Mutating a minibinder against a bacterial DUF1330 domain-containing protein

The target is a bacterial DUF1330 domain-containing protein: MKYFMIVETNITNPSWVQEYLLKVTPLLSKFGGKYLTRTSNIELLEGDNKPQYTLVAEFSSKEKALEFYQSSDYAPYKDSRKNGSSSNYLLLPVENATA

The starting binder is: MTKAERLLREAARKLKRAKKSGNPSEEDLKEIISTLYDAVMEEFKDKEDQNYFMNLFFAAVDNIDDPEKAIRLEEKILRKLAKKMGIDVDFYIN

Predicted complex (target, then binder):
């Protein structure tokens, strides 16, 4: 069963972003992930909090998504992101879809 | 000359070399992205401009394994940055 990783991010210190952008994109692919979207072109239709960036990545399984997230290769980039941003990371199955 | 303009000109020269190479490596293409990123962050301190360029960087990095497309996307970033800075880069990339 495929899983989505949905991330909403607000950057508080941009010093980590360049290396993260260049190194994490191929790393996610190594674990079988692919970006379905990654954008700052976000319109807040209702609510109080528009994230600066949003992404949706797809993985072939929950296990592959967690292998990426918990990998030693990702750990330093995860740490720098956590230190320089406020993020929500959600992992959910592709289920009950109407299309 | 500002630091941002120096970085822009450096990125333009790297881009021209990649176009002439016919077979730039992913590392060559990443180096151009890195130089452009530094120029953008030096030139623009507001989130709106930074977000605009970040979307273009996403596209370039997502296509790094297709050199022709990556070059086109990187040139797009460079030309948009140059236009916002009022700098003519045609000599360096043509």
């Amino acid at each position: 069963m495929k899983y989505f990783m949905i991330v909403e991010t607000n950057i508080t210190n941009p010093s980590w972003v360049q290396e993260y952008l260049l190194k994490v994109t191929p790393l996610l692919s190594k674990f079988g992930g692919k970006y379905l979207t990654r954008t700052s072109n976000i319109e807040l239709l209702e609510g109080d909090n528009k994230p600066q960036y949003t992404l949706v990545a797809e993985f072939s399984s929950k296990e592959k998504a967690l292998e990426f997230y918990q990998s030693s290769d990702y750990a330093p980039y995860k740490d720098s992101r956590k230190n320089g941003s406020s993020s929500n990371y959600l992992l959910l199955p592709v289920e009950n879809a109407t299309a | 000359m500002t630091k941002a303009e120096r970085l822009l000109r450096e990125a333009a020269r790297k881009l021209k070399r990649a176009k002439k190479s016919g077979n730039p490596s992913e590392e060559d293409l990443k180096e151009i992205i890195s130089t452009l990123y530094d120029a953008v962050m030096e030139e623009f301190k507001d989130k709106e401009d930074q977000n605009y360029f970040m979307n273009l960087f996403f596209a370039a990095v997502d296509n790094i394994d297709d050199p022709e497309k990556a070059i086109r996307l990187e040139e797009k970033i460079l030309r948009k940055l140059a236009k916002k800075m009022g700098i003519d880069v045609d000599f360096y990339i043509n």

Every structure and every effect on binding described here is a computational prediction, not a measurement.

The first trial makes D62L in helix 3 of the binder, where the aspartate forms a salt bridge with target R38. Its predicted effect on binding, relative to the baseline (the best design so far, here the starting one), is a large reduction. The mutant cannot be placed reliably on the target. Leucine has no charge to offer the arginine, so the lost salt bridge is the likely cause.

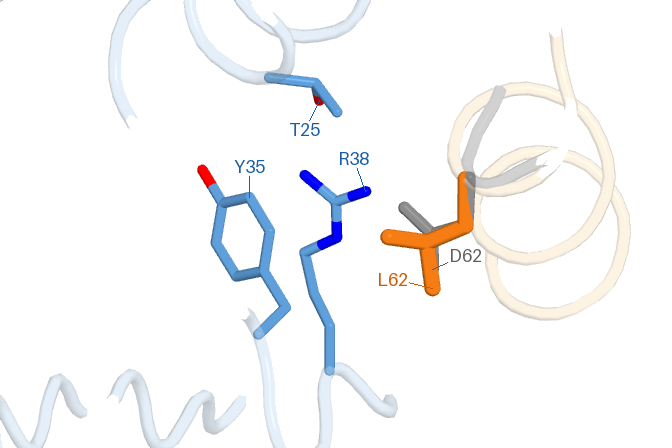
D62L near target T25, Y35 and R38, with the old side chain in gray, the new one in orange and target residues in blue. Dashes in these pictures mark polar contacts in a single prediction; the text goes by what most predictions agree on, which may be fewer bonds.

Next is N55Y, also in helix 3. The asparagine hydrogen bonds to target T39, S40 and N41, including the S40 backbone, and rests against S40. With N55Y, the modelled association deteriorates sharply, and no trustworthy arrangement of the complex emerges. A bulky ring probably cannot fit where the small amide makes its close polar contacts.

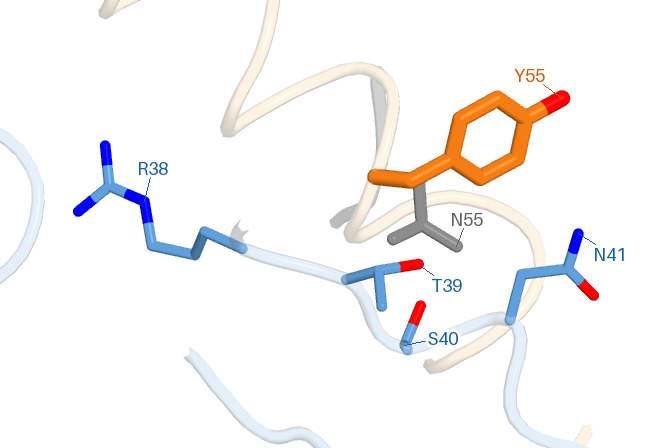
N55Y beside target R38, T39, S40 and N41.

R6K and S34G come together. Binder R6, in helix 1, has no consistent contact with the target, while S34, in helix 2, hydrogen bonds to target Q18 through both backbone and side chain. This binder is a weaker predicted hit than the baseline. K6 likewise finds no regular partner, and G34 keeps only the backbone bond. The missing hydroxyl or glycine's poor helix propensity could be responsible, though neither mutation is tested alone.

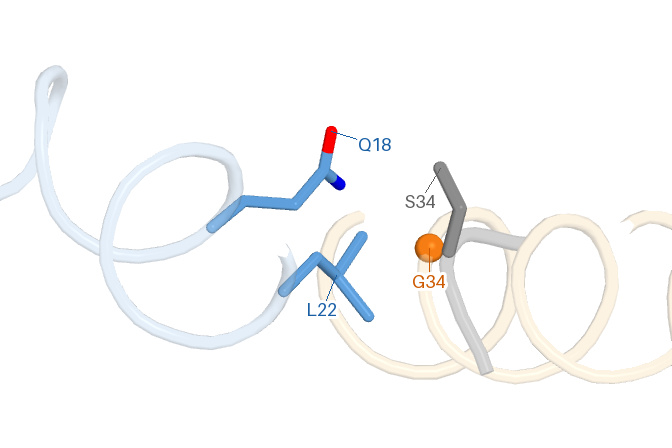
S34G with target Q18 and L22.

N55H puts an imidazole in place of the binder amide that bonds to target T39, S40 and N41. If it goes ahead, the baseline is predicted to be the better binder by far. The complex is too uncertain to read contacts from. Histidine can donate and accept hydrogen bonds, so polarity alone seems insufficient here, and asparagine's size and geometry probably matter.

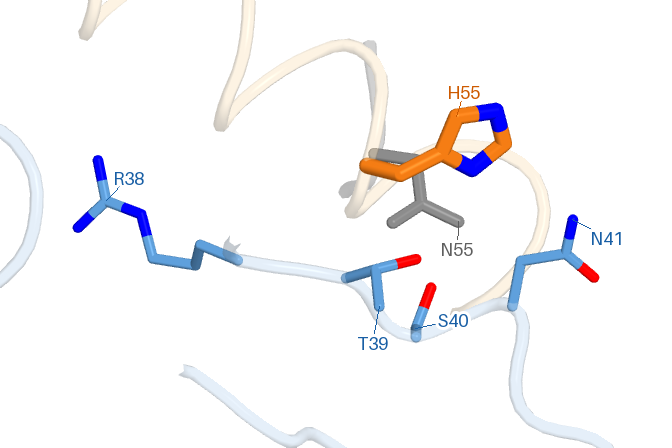
N55H next to target R38, T39, S40 and N41.

The next trial pairs Y37S with K47W. Binder Y37, in helix 2, lies against target V17 and Q18, and binder K47, in helix 3, only grazes target I11 and Q52. One would expect this variant to bind much more weakly than the baseline. It has no dependable binding mode. Serine may leave a gap against the target helix, or tryptophan may crowd the interface edge, but the effects cannot be separated.

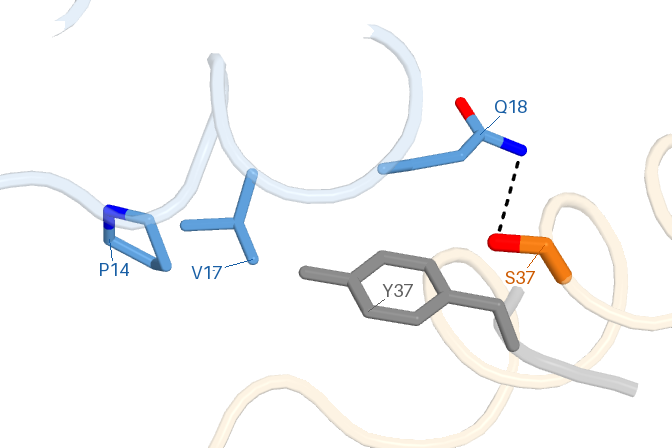
Y37S with target P14, V17 and Q18.

F58Y adds a hydroxyl to the helix 3 ring that sits among target L21, R38, T39 and Y53. What this does to computed binding is reduce it. The tyrosine still meets L21, R38 and Y53 but loses T39. A plausible reading is that the site suits a nonpolar ring and has trouble accommodating the added hydroxyl.

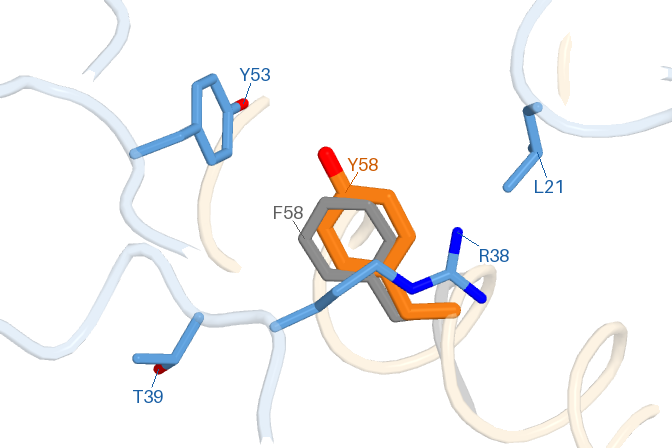
F58Y among target L21, R38, T39 and Y53.

F57I changes the neighboring binder residue, which only brushes target L21. With F57I, the predicted association deteriorates severely. Isoleucine brushes L21 too, while binder Y37 gains a hydrogen bond to the target P14 backbone and binder N51 stops packing against target Y53. These small shifts do not explain so large a drop. The phenylalanine may help hold the binder's own helices in position.

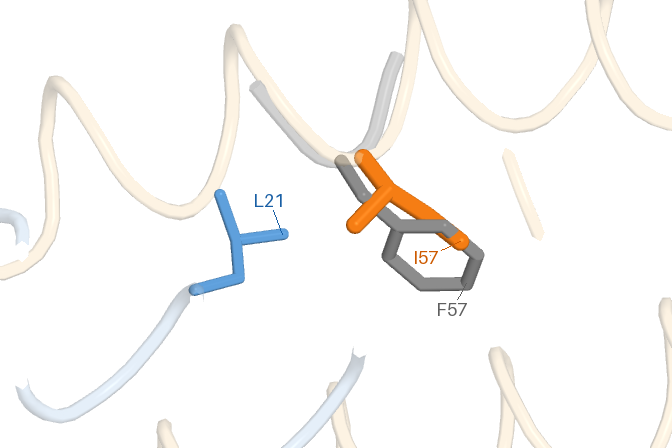
F57I alongside target L21.

M54Y replaces a helix 3 methionine that nestles against target V17 and Y53. The resulting binder is computed to be a weaker hit than the baseline. Y54 contacts target I11 and V17 but leaves Y53. Binder N51 also loses its hold on Y53, and binder S34 loses its side-chain bond to target Q18, although binder Y37 bonds to the target P14 backbone. The rigid ring may shift a fit that flexible methionine allows.

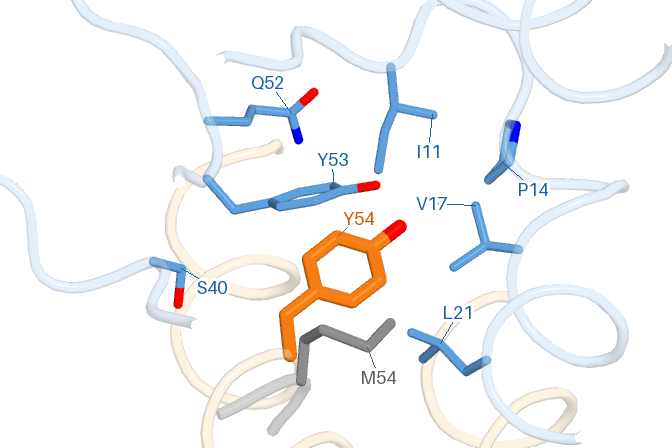
M54Y with surrounding target residues, including I11, V17 and Y53.

N55Q lengthens by one methylene the binder side chain that bonds to target T39, S40 and N41. If this mutation is made, the baseline is expected to remain the better binder. Glutamine touches and hydrogen bonds to T39 and S40, but the bonds to N41 and the S40 backbone disappear. Packing is also lost between binder N51 and target Y53, and between binder F58 and target T39. As with tyrosine and histidine, the replacement seems too large for the spacing.

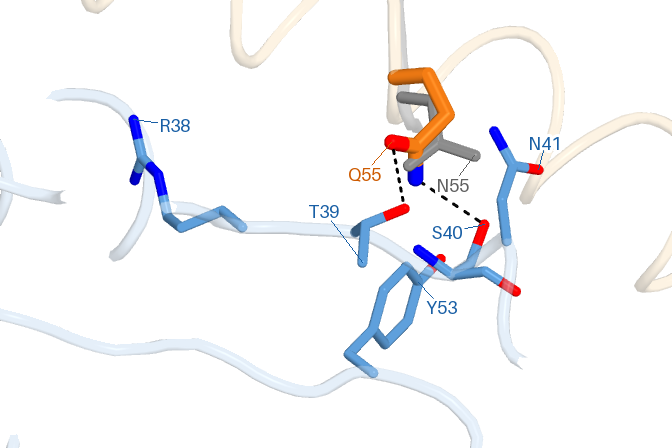
N55Q near target T39, S40, N41 and Y53.

Q50F alters a helix 3 glutamine in glancing contact with target Y53. One would expect the variant to bind more weakly than the baseline. F50 and binder M41 settle against target P14, binder Y37 bonds to that proline's backbone, and binder K47 reaches target Q52. Meanwhile, binder N51 and M54 both let go of Y53. The new contacts apparently do not repay that loss.

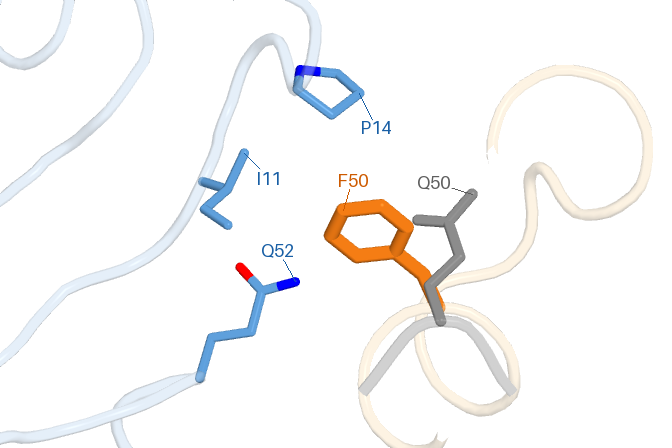
Q50F with target I11, P14 and Q52.

V61P and D62A change adjacent helix 3 residues. The valine leans on target L21 and T25, and the aspartate pairs with target R38. Their joint effect on predicted binding is to reduce it greatly, leaving no credible docked structure. Proline tends to disrupt helices and alanine cannot form the salt bridge, so either could be enough.

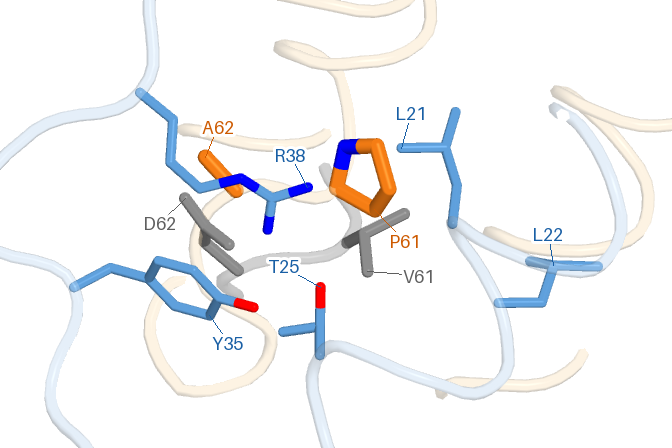
V61P and D62A near target L21, T25 and R38.

D38V swaps a helix 2 aspartate that lightly touches target Q18. With it, the modelled association seems to deteriorate. Valine touches Q18 just as lightly, but binder S34 no longer hydrogen bonds to Q18, nor binder N51 to target Y53. Binder Y37 and M41 pick up contacts with target P14. The β-branched residue may nudge helix 2 out of its original position.

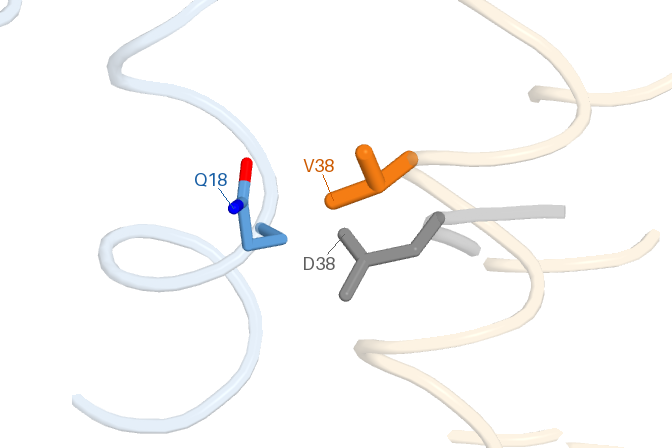
D38V beside target Q18.

S34T is then combined with N55Q, changing the binder serine that bonds to target Q18 and the asparagine that bonds to target T39, S40 and N41. The double mutant is a weaker predicted hit than the baseline. T34 merely skims target Q18 and L22. Q55 bonds to T39 and S40, including the S40 backbone, but only packs against N41. Binder N51 loses contacts with target S40 and Y53, while binder Y37 and M41 engage target P14. N55Q is already unfavorable alone, so threonine's share is unclear.

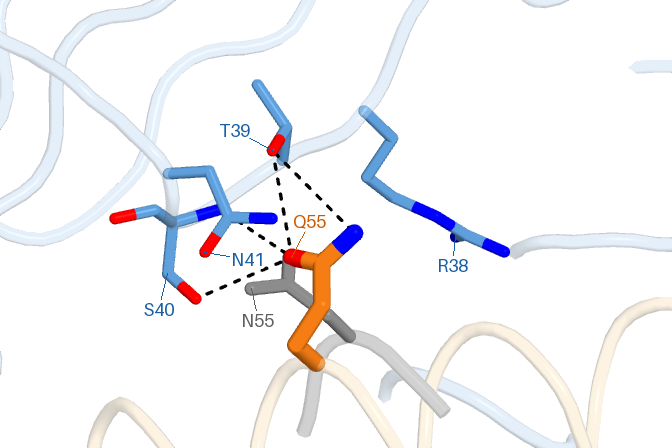
N55Q, from the double mutant, with target R38, T39, S40 and N41.

K47N and N51W both fall in helix 3. The lysine sits at the fringe of target I11 and Q52, while the asparagine packs against and hydrogen bonds to target S40, Q52 and Y53. If the pair goes ahead, the baseline is predicted to be the better binder. N47 grazes Q52, and W51 covers I11, S40, Q52 and Y53 without hydrogen bonding. Binder M54 also parts from Y53. Trading polar bonds for bulk may be the cost, though K47N could contribute.

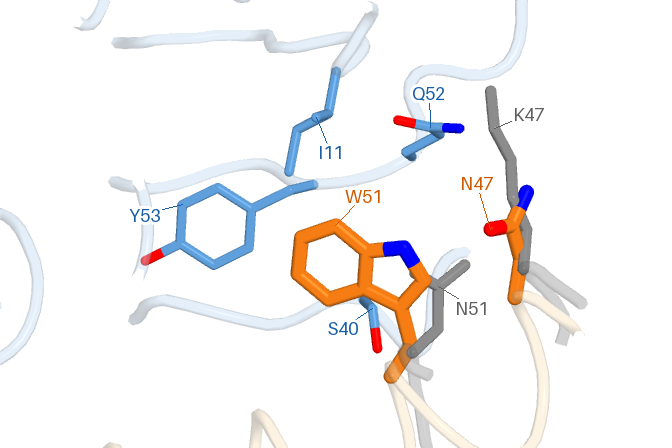
N51W and K47N with target I11, S40, Q52 and Y53.

M54I returns to the binder methionine that contacts target V17 and Y53. One would expect this variant to bind less tightly than the baseline. Isoleucine makes only faint contact with target I11 and S40. Binder S34 and N51 lose their hydrogen bonds to target Q18 and Y53, respectively, and binder Y37 bonds to the target P14 backbone. Taken with M54Y, this suggests that the position needs a long, unbranched, flexible side chain.

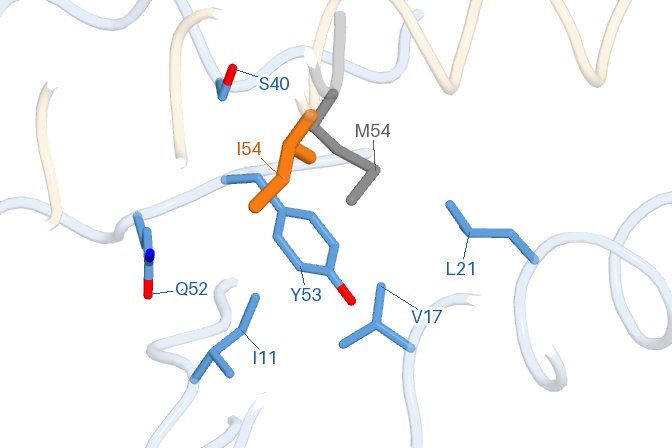
M54I amid target residues including I11, V17, S40 and Y53.

K30F is made on a baseline that is still the starting sequence, where this helix 2 lysine lies against target L22. What it does to predicted binding is improve it. Phenylalanine keeps L22 and reaches target P26, although binder Y37 stops packing against target V17 and binder N51 against target Y53. A hydrophobic side chain probably suits this nonpolar patch better than a charged one. K30F is carried forward as the new baseline.

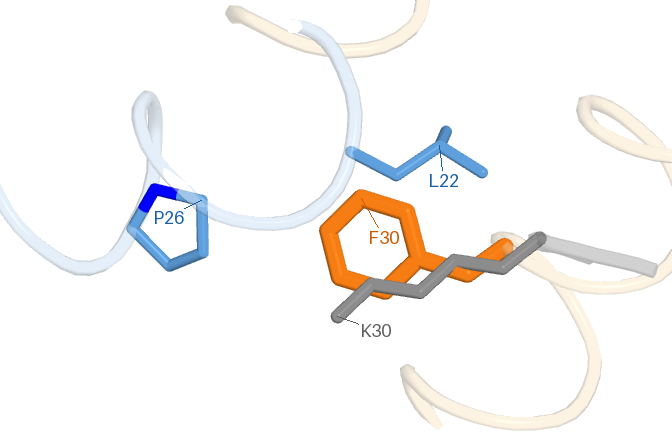
K30F with target L22 and P26.

F30M and N51D are applied to that design. Binder F30 contacts target L22 and P26, while binder N51 rests on target S40 and hydrogen bonds to target Q52 and Y53. With both mutations, the modelled association seems to improve, and both are kept. M30 touches L22 alone, and D51 retains S40 and the Y53 bond but drops Q52. Binder K47 now packs against Q52, and binder N55 loses its bond to target N41. Methionine preserves hydrophobic character, and a carboxylate may be a better acceptor for the tyrosine hydroxyl, but neither mutation can be credited separately.

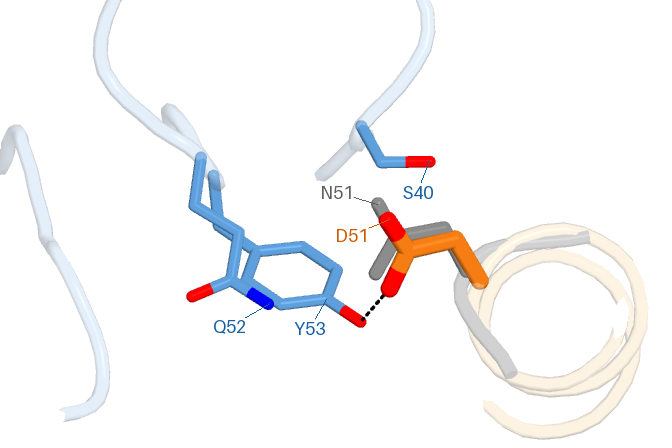
N51D with target S40, Q52 and Y53.

The best design overall carries K30M and N51D relative to the start. It is predicted to bind far better than the starting binder, and its interface is modelled with confidence.

Its sequence is: MTKAERLLREAARKLKRAKKSGNPSEEDLMEIISTLYDAVMEEFKDKEDQDYFMNLFFAAVDNIDDPEKAIRLEEKILRKLAKKMGIDVDFYIN

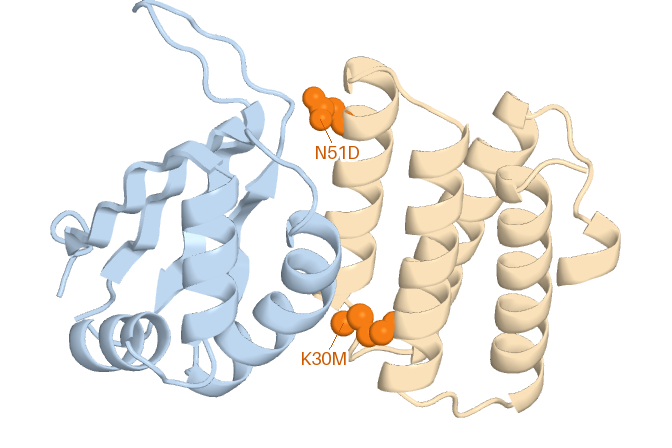
The whole final complex, with the target in pale blue, the binder in pale orange and the side chains changed by K30M and N51D as orange spheres.

Against the target's helical surface, the predictions favor hydrophobic side chains: binder M30 and I33 on target L22, binder F57, F58 and V61 on target L21, and V61 also on target T25. At binder position 30, phenylalanine is preferred to lysine, while methionine is tested only alongside N51D. Target Q18 is best served by hydrogen bonds from binder S34 and D38, with the ring of binder Y37 lying against it.

Along the target's strands and loop, they favor short polar side chains: binder D51 bonding to target Y53, binder N55 to target S40, and an acidic binder D62 opposite target R38. A flexible methionine at binder position 54 and a plain phenyl ring at 58 complete the packing around target Y53.

The predictions argue against enlarging binder N55, putting a ring or a branch at 54, adding a hydroxyl at 58, or removing the charge at 62. They also urge care with binder residues that start with little target contact, such as D38, Q50 and especially F57. Extra contacts are no guarantee of improvement: every variant that gains one with target P14 also loses some contact with target Y53 and is predicted to bind more weakly.